The site on this target, a DUF4388 domain-containing protein from Gammaproteobacteria, posed a problem of mixed chemistry. Its largely helical surface set acidic and basic side chains beside aliphatic and aromatic ones, so a binder had to cover greasy surface without stranding the charges nearby. Every structure and binding outcome below was computed, and none was measured.

Target sequence: MQKNLPYSQILDFLTELVDKQTTGTLFVHSESNRAITIALNRGRIHALYFGARRGRKAIPLISSITGGSYRLELSDLVEAFHDLPPTHEILNLLRNPQINNKPSPTVSSTSTSHIEAIEEEKKEILCQKLKSLLAEHVGPIAEIVFDDTAEEVGDFCSTPQLTQDLINKLSEEIDNPDEMEQFKDQAYVTLSKILHS

Starting design, a 91-residue minibinder: SSEDDLVELTEELFSLLKESDKAKSIFRELFRKDYGDSDSSPYYKMYDFLFGNDDISDESVRDFLSSFSKKERSDLIQFVAFFLFVLYLLQ

Here is the predicted structure of the unmutated complex.
């Protein structure tokens, strides 16, 4: 019954605890036998553990589980206060896990009201430069690979994260790891210069 | 070369942060949000370099970067380049 619930249901319960401004300690036992501890005080998440990992480093690990069982203690049993994002952002990160372990700025969609979109002229220049760079590694199929990947990602110029997603997905089409990393370096350098011209 | 690219990017980011209090504030906020629990990662060392120096030169940047592995330098290229892109968008 409660022994193994899907991760989405565990998140729904955590969201409910936050919404109800619960004070307590949520213990989760994952299907892979990992211990998770989430400490709440009046709906604020102030400590996170994934085994021995704590704080911000626990967030991607918690978000990687497929499910588990949970138990709620109605006392806040954790005295530690971790340096964590605001609680609503923690919940958003847990629902939308990062696929890569690469550190990247999380310029999230929550900040998009002040972000200007890439100009259409500069978008076309970026596309041509990325196609040219990709062609150096995959040859004449580069345009097809680019167009298919761009369709999958969507409007990749609307946020920095989508632009990053595009570059990372394009790089996955390169079989040689050294060439893949070279392409990523070149693509990010190109990205840094597109707005500075 | 990738080493020359990282030197150029680092100098550019340093200049942007030095010239613009808005860029400085945004960079600190985003870095702390996404990298706040980093111990001695290359990203944290780059942050300390950018804010811990009043001025830099080509030689001082190359000396700083010489302490990193090839993989760490690649990660730093992607990091610095992406932050420059984000900072230009947010200004």
């Amino acid at each position: 019954m409660q022994k193994n619930l899907p991760y989405s249901q565990i998140l729904d319960f955590l969201t409910e605890l936050v919404d109800k401004q619960t004070t307590g300690t949520l213990f989760v036992h994952s299907e892979s036998n990992r211990a998770i501890t989430i400490a709440l005080n009046r709906g604020r998440i102030h400590a996170l553990y994934f085994g021995a990992r704590r704080g911000r480093k626990a967030i991607p690990l918690i978000s990687s589980i497929t499910g588990g069982s949970y138990r709620l203690e109605l006392s806040d049993l954790v005295e530690a206060f971790h340096d964590l994002p605001p609680t609503h952002e923690i919940l958003n990160l847990l629902r939308n896990p990062q696929i890569n372990n690469k550190p990247s700025p999380t310029v999230s969609s929550t900040s998009t009201s002040h972000i200007e979109a890439i100009e259409e002229e500069k978008k076309e220049i970026l596309c041509q430069k990325l196609k040219s760079l990709l062609a150096e590694h995959v040859g004449p199929i580069a345009e097809i690979v680019f167009d298919d990947t761009a369709e999958e990602v969507g409007d990749f110029c609307s946020t920095p994260q989508l632009t990053q997603d595009l570059i990372n997905k394009l790089s996955e089409e390169i079989d040689n790891p050294d060439e893949m990393e070279q392409f990523k370096d070149q693509a990010y350098v190109t990205l840094s210069k597109i707005l500075h011209s | 070369s990738s080493e020359d690219d990282l030197v150029e990017l680092t100098e550019e980011l340093f200049s942007l942060l030095k010239e613009s209090d808005k860029a400085k504030s945004i960079f600190r906020e985003l870095f702390r949000k996404d990298y706040g629990d980093s111990d001695s990662s290359p990203y944290y060392k780059m942050y300390d370099f950018l804010f811990g120096n009043d001025d830099i030169s080509d030689e001082s940047v190359r000396d700083f970067l010489s302490s990193f592995s090839k993989k760490e330098r690649s990660d730093l290229i992607q990091f610095v380049a992406f932050f420059l892109f984000v900072l230009y968008l947010l200004q």

In the starting model, the binder's fifth helix made most of the contacts. Its polar S74 and Q78 met the target's E181 and D185, while its F82, F85, Y88 and L89 lay across a patch that included the target's P160, Y188 and L195. The first and second helices added contacts at the edges. Each round mutated the incumbent, meaning the best design so far, and was judged against it.

## Round 1: G52→E

For the G52→E variant, predicted affinity declined sharply. Binder G52, in the third helix, had no steady contact with the target, and the variant could not be placed on the target with confidence. Glutamate adds bulk and charge where there was no side chain, but the contacts did not explain the loss.

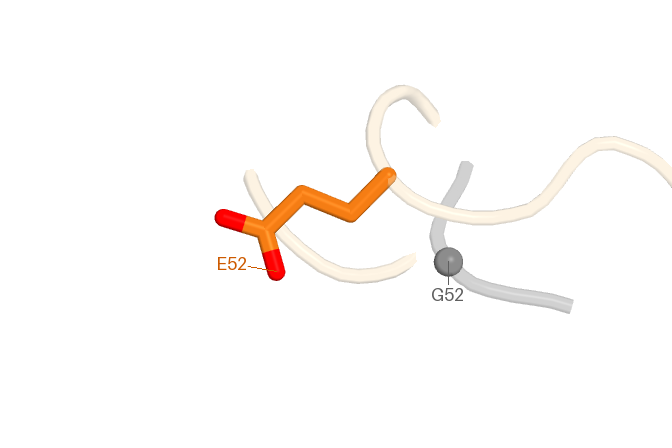
G52→E with no target residue near enough to draw; in the close-ups the old side chain is gray, the new one orange and target residues blue. The close-ups each come from a single predicted structure, whose polar contacts are dashed; only those that persist from model to model count as bonds in the text.

## Round 2: F31→Y + Q78→R

When F31→Y + Q78→R was introduced into the incumbent, predicted binding held steady. Binder position 31, in the second helix, stayed off the interface. Binder Q78 had hydrogen-bonded to target E181 and D185 and rested against K184 and Y188. Arginine kept that packing, formed salt bridges with both acids and hydrogen-bonded to the E181 backbone. It also brought positive charge close to target K184, and binder S74 lost its bond to E181 as the pose shifted. Gains and costs may have cancelled, and neither mutation was kept.

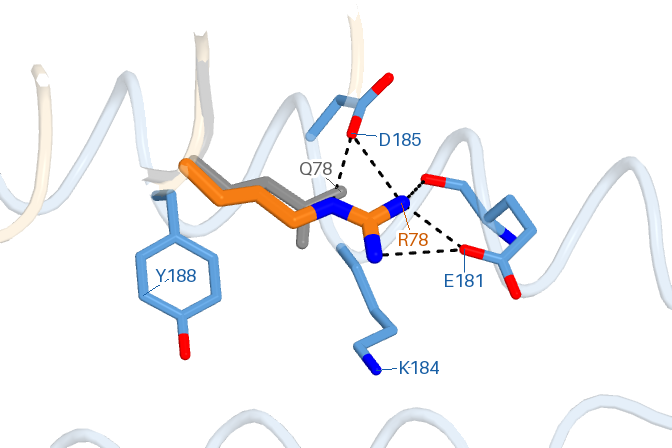
Q78→R with target E181, K184, D185 and Y188.

## Round 3: D5→A

The predicted effect of D5→A on binding was a large reduction. Binder D5, in the first helix, had rested against target V189, and the alanine variant gave no reliable model of the complex. That modest contact hardly accounted for the drop. Aspartate near the start of a helix often stabilizes it, so an effect within the binder was possible.

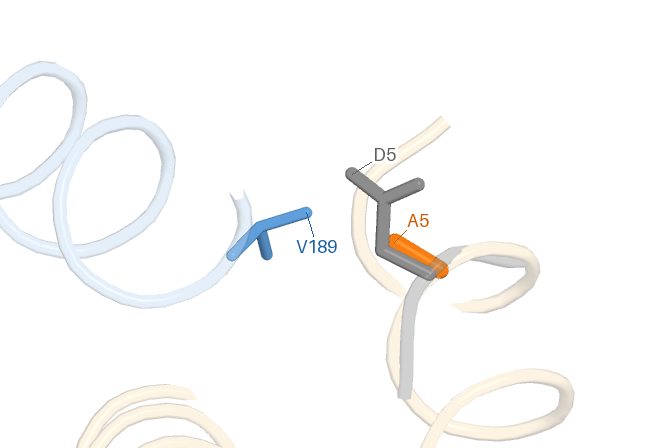
D5→A, laid onto the earlier pose, with target V189.

## Round 4: I77→L

The modelled grip of the I77→L variant on the target tightened greatly. Binder I77, in the fifth helix, had lain against target D185, and leucine reached V189 as well. The pose shifted, bringing binder L9 onto target S192 and binder L89 onto target I118, while binder L30 and V86 left target V107. Leucine branches one carbon farther from the backbone than isoleucine and suits a helix better, which probably let this helix seat more closely. The variant became the incumbent.

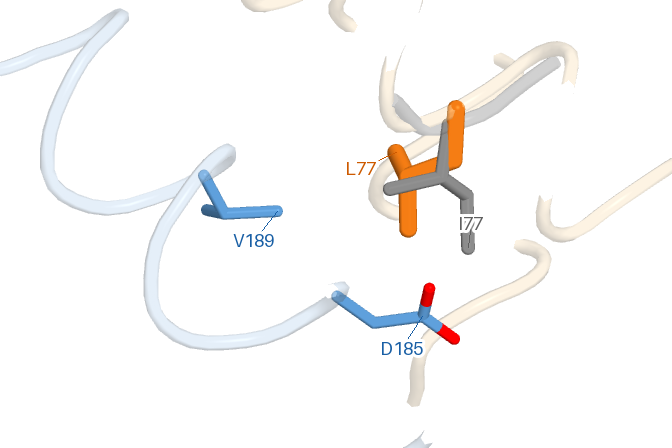
I77→L with target D185 and V189.

## Round 5: F85→Y + Y88→R

Logged F85→Y + Y88→R. Predicted affinity for the target: improved. At binder position 85, tyrosine kept the phenylalanine's contacts with target I118, P160, L191, I194 and L195, giving up T163. Binder Y88 had lain along target L195 and H196 and hydrogen-bonded to the histidine. Arginine kept the packing but bonded to the backbone of target S192 instead.

An aromatic ring thus stayed in the hydrophobic patch, with a long, flexible donor at its rim. Neither mutation could be credited separately, and both were carried forward in the new incumbent.

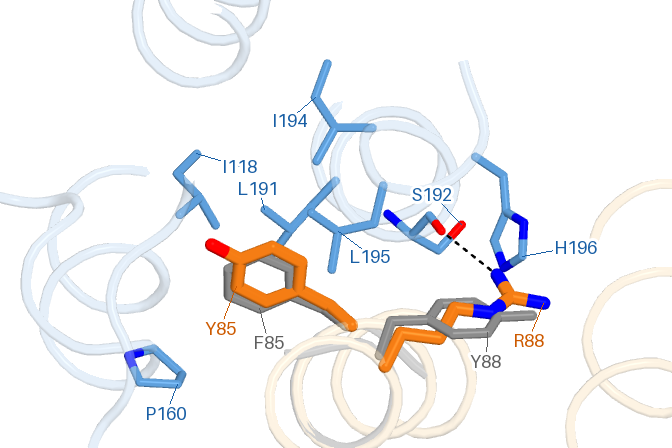
F85→Y + Y88→R with target I118, P160, L191, S192, I194, L195 and H196.

## Round 6: R32→V + R88→L

For the R32→V + R88→L variant, computed affinity fell steeply. Binder position 32, in the second helix, had no steady target contact with either residue. Leucine at binder position 88 could not make arginine's hydrogen bond to target S192, and only grazed L195 and H196. Valine, for its part, is a poor helix former and might have unsettled the binder. This round alone could not divide the blame, and the pair was dropped.

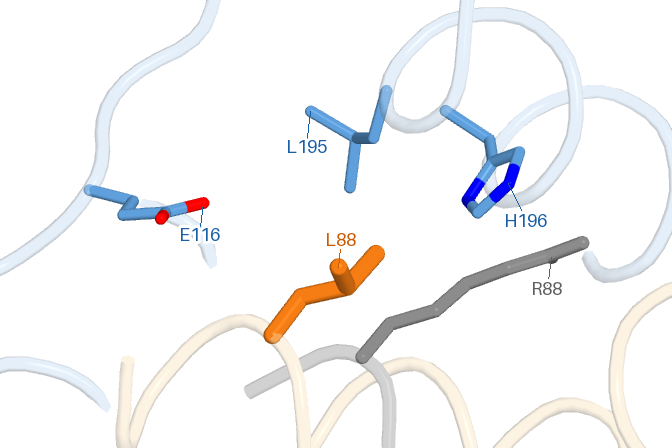
R88→L with target E116, L195 and H196.

## Round 7: R32→Y

With R32→Y introduced into the incumbent, modelled binding was essentially unchanged. Tyrosine, like arginine, made no lasting contact with the target, although a shift in pose brought binder L89 and L90 against target I115. The position evidently did not need a positive charge. The incumbent stayed.

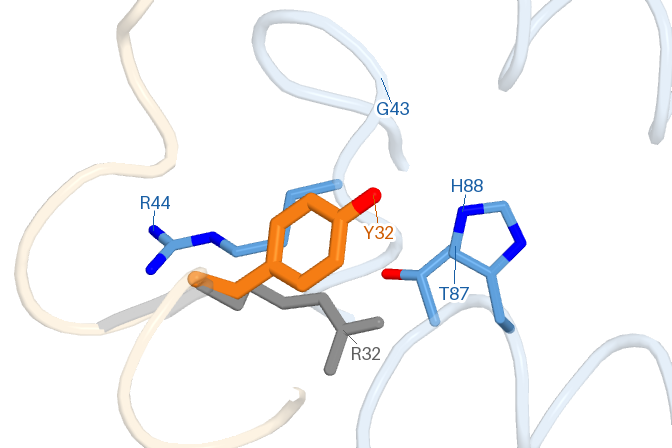
R32→Y with target G43, R44, T87 and H88.

## Round 8: F82→M

The effect of F82→M on predicted binding was a reduction. Binder F82 sat against target P160, Q164 and Y188, and methionine touched the same residues. In the shifted pose, binder L84 gained contact with target S192, but binder Q78 lost its hydrogen bond to D185 and its contact with K184. A flat, rigid ring probably fitted between proline and tyrosine better than a flexible thioether, and may have helped hold the neighboring polar contacts in register.

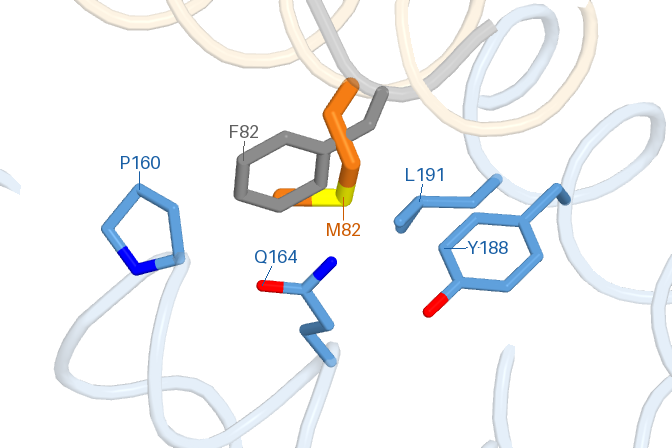
F82→M with target P160, Q164, Y188 and L191.

## Round 9: F82→A + L89→N

The predicted grip of the F82→A + L89→N variant loosened markedly. Alanine at binder position 82 kept target Y188 and picked up V107, but lost P160 and Q164. Binder L89 had touched target E116, I118, P160 and L195, whereas asparagine touched I115 and L195. Binder Y85 also left target I194, and binder R88 left L195.

New hydrogen bonds from binder D34 and Y35 to the target backbone at S108 and T106 did not compensate. Both mutations took nonpolar surface away from target P160, a likely cause, though their shares were unresolved.

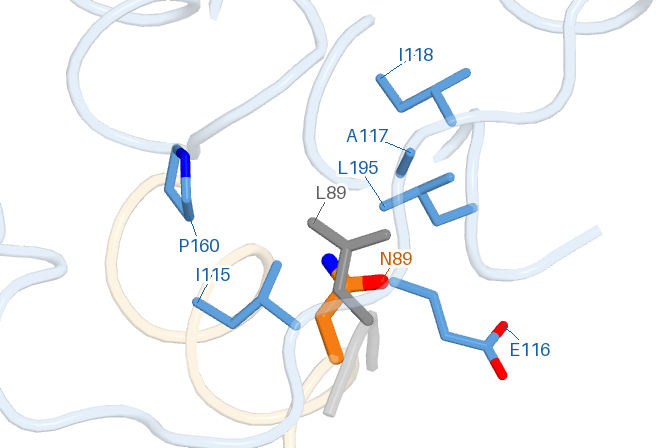
L89→N with target I115, E116, A117, I118, P160 and L195.

## Round 10: E8→L

Logged E8→L. Expected affinity for the target: maintained. Binder E8, in the first helix, had formed a salt bridge with target K193 in the starting design but only brushed it in the incumbent. Leucine made no steady contact. By this stage the exposed ion pair apparently contributed little, and the mutation was not kept.

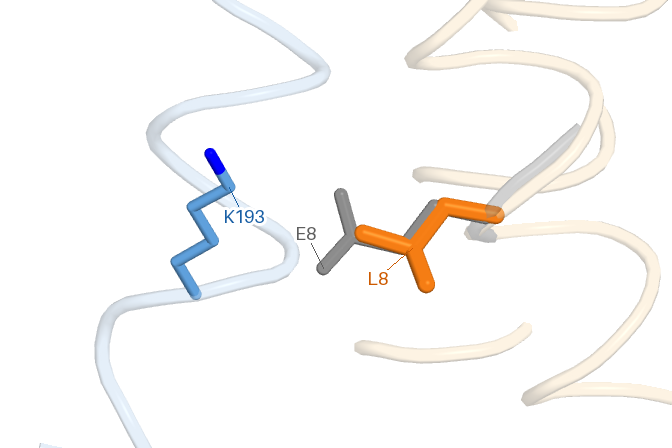
E8→L with target K193.

## Round 11: G52→E + L90→N

For the G52→E + L90→N variant, predicted affinity held steady. Binder L90, at the end of the fifth helix, had only skimmed target H114, and asparagine made no steady contact, so little was lost. Glutamate at binder position 52 stayed off the interface. Its tolerance here meant that the loss in round 1 was no general ban on that residue; the contacts did not explain the difference. The incumbent was retained.

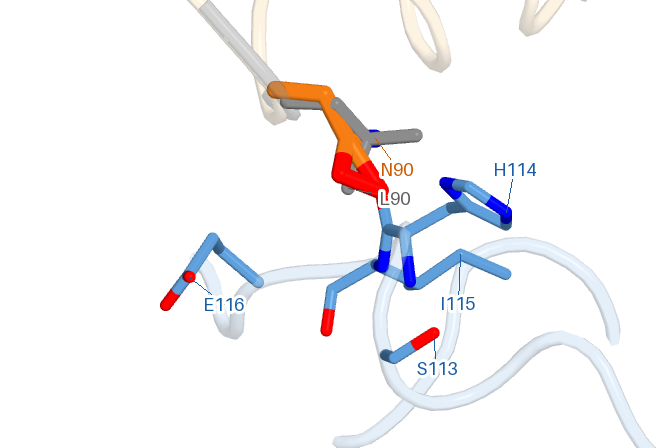
L90→N with target S113, H114, I115 and E116.

## Round 12: D37→E + S74→A

When D37→E + S74→A entered the incumbent, computed binding declined sharply. Binder position 37, in a loop, had no steady target contact before or after. Binder S74 had hydrogen-bonded to target E181 and D185, while alanine merely rested against E181. Binder Q78 lost its bond to D185 too. Depriving these carboxylates of donors was the likelier cause, although the serine mutation was never tested alone.

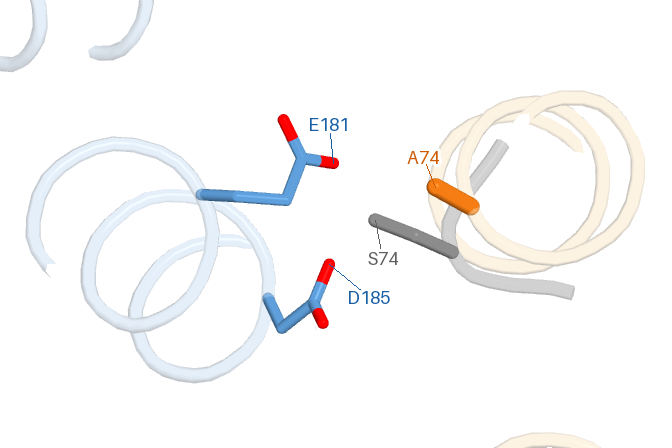
S74→A with target E181 and D185.

## Round 13: Y85→Q

The modelled effect of Y85→Q on binding was a large reduction. Binder Y85 had been set among target I118, P160, L191, I194 and L195, and with glutamine the complex could no longer be modelled confidently. Both phenylalanine and tyrosine had been accommodated there, suggesting that this patch needed a broad nonpolar ring that a slimmer, polar amide could not replace.

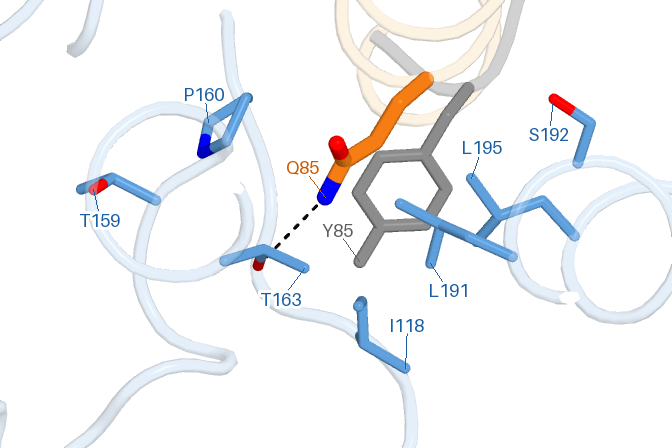
Y85→Q with target I118, T159, P160, T163, L191, S192 and L195.

## Round 14: Q78→A

The computed grip of the Q78→A variant loosened greatly, and no dependable pose emerged. Alanine had neither the donor group with which binder Q78 bonded to target E181 and D185 nor the length to lie along K184 and Y188. Arginine, tolerated in round 2, had both, so the position appeared to need a long hydrogen-bond donor.

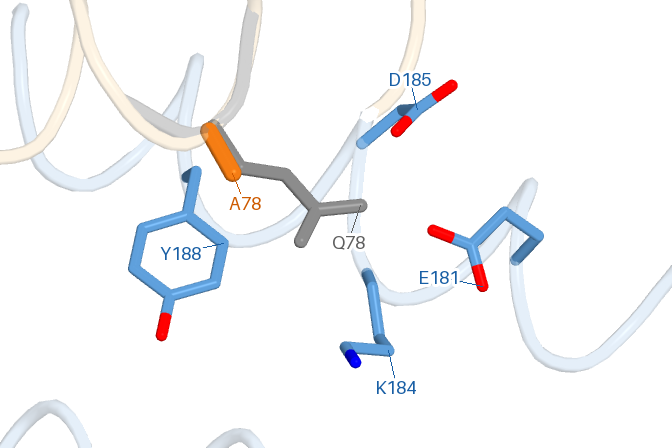
Q78→A, laid onto the earlier pose, with target E181, K184, D185 and Y188.

## Round 15: K71→M + F82→H

Logged K71→M + F82→H. Predicted affinity for the target: worsened. The binder adopted a different pose altogether. Binder K71 had been in only marginal contact with target E181, and methionine now lay against target R54 and A80. Histidine at binder position 82 left target P160, Q164 and Y188 for F27, A35 and I36. A smaller, more polar ring may have held the original site less well, consistent with the other replacements of F82, but the lost lysine could also have contributed.

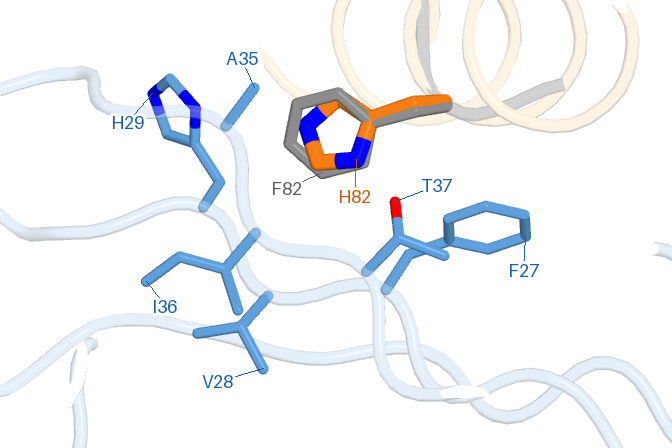
F82→H in the new pose, with target F27, V28, H29, A35, I36 and T37.

## Round 16: R88→L

For the R88→L variant, modelled affinity stayed about level. Leucine at binder position 88 kept contact with target H196 but lost L195 and the hydrogen bond to S192. As the pose shifted, binder D5 formed a salt bridge with target K193 and binder E12 hydrogen-bonded to H196, perhaps making up the difference. Arginine was therefore dispensable, and the loss in round 6 pointed to R32→V or to the combination. The incumbent kept R88.

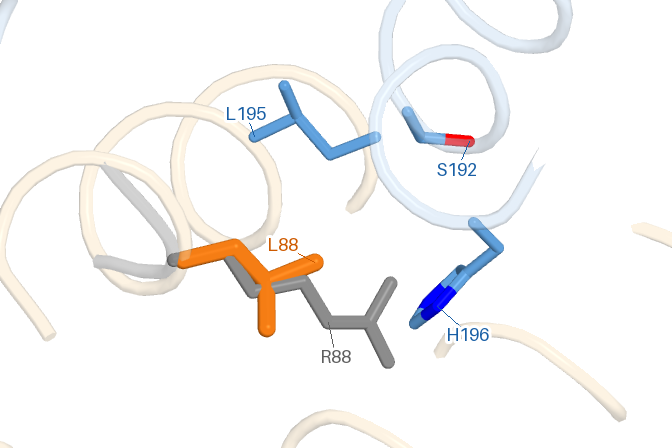
R88→L with target S192, L195 and H196.

## Round 17: K33→R + L89→M

On adding K33→R + L89→M to the incumbent, predicted binding declined. Binder K33, in the second helix, had been off the interface, and arginine only grazed target S109. Methionine at binder position 89 kept target P160 and L195 but lost E116 and I118, as asparagine had. Leucine's branched tip may have spanned this corner better, though the pairing left that uncertain.

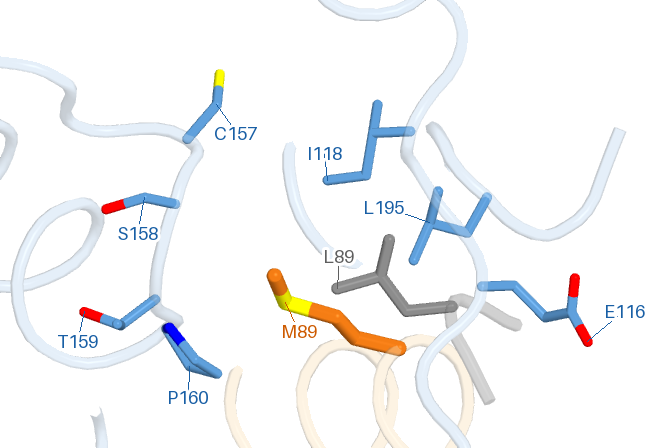
L89→M with target E116, I118, C157, S158, T159, P160 and L195.

## Round 18: L30→F

The effect of L30→F on computed binding was neutral. Binder L30, in the second helix, had no steady target contact in the incumbent. Phenylalanine reached target Q161, but a ring against a polar residue at the periphery apparently added little, and it was not kept.

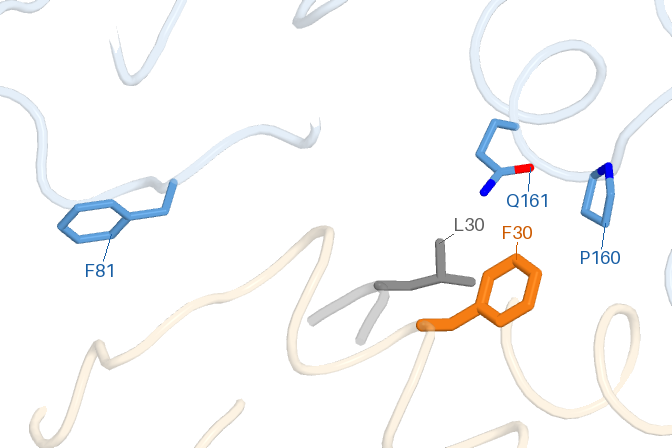
L30→F with target F81, P160 and Q161.

## What the predictions favor

The best design was the incumbent from round 5, carrying I77→L + F85→Y + Y88→R. It was predicted to bind far better than the start, with a confidently modelled interface.

Final sequence: SSEDDLVELTEELFSLLKESDKAKSIFRELFRKDYGDSDSSPYYKMYDFLFGNDDISDESVRDFLSSFSKKERSDLLQFVAFFLYVLRLLQ

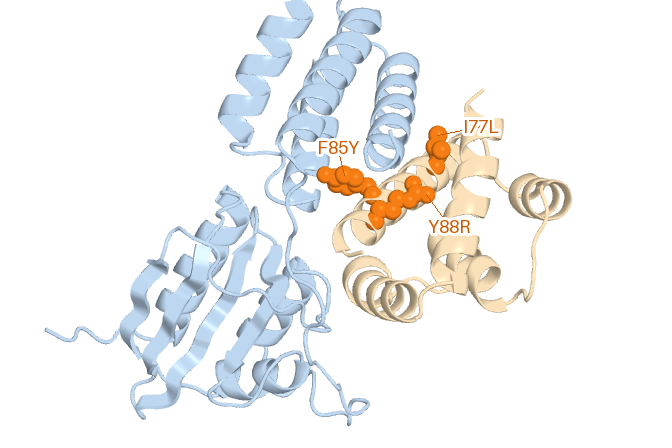
The final complex, with the target pale blue, the binder pale orange and the side chains that differ from the start as orange spheres.

The predictions favored one well-seated helix with a polar end and a hydrophobic end. At the polar end, target E181 and D185 called for hydrogen-bond donors: a long one at binder position 78 and probably serine at 74. Next to them, leucine at binder position 77, reaching target V189, was strongly preferred to isoleucine.

At the hydrophobic end, the models favored phenylalanine at binder position 82 against target P160 and Y188, an aromatic ring at 85 among target I118, L191, I194 and L195, and probably leucine at 89. Position 88 accepted arginine or leucine, and binder positions 8, 30 and 90 offered little gain with the residues tried.

The predictions argued against shrinking the core side chains, making the hydrophobic ones polar, trading them for methionine or stripping the donors from the target's acids. They also favored keeping binder D5 and treating valine at binder position 32 with caution, although the contacts explained neither preference.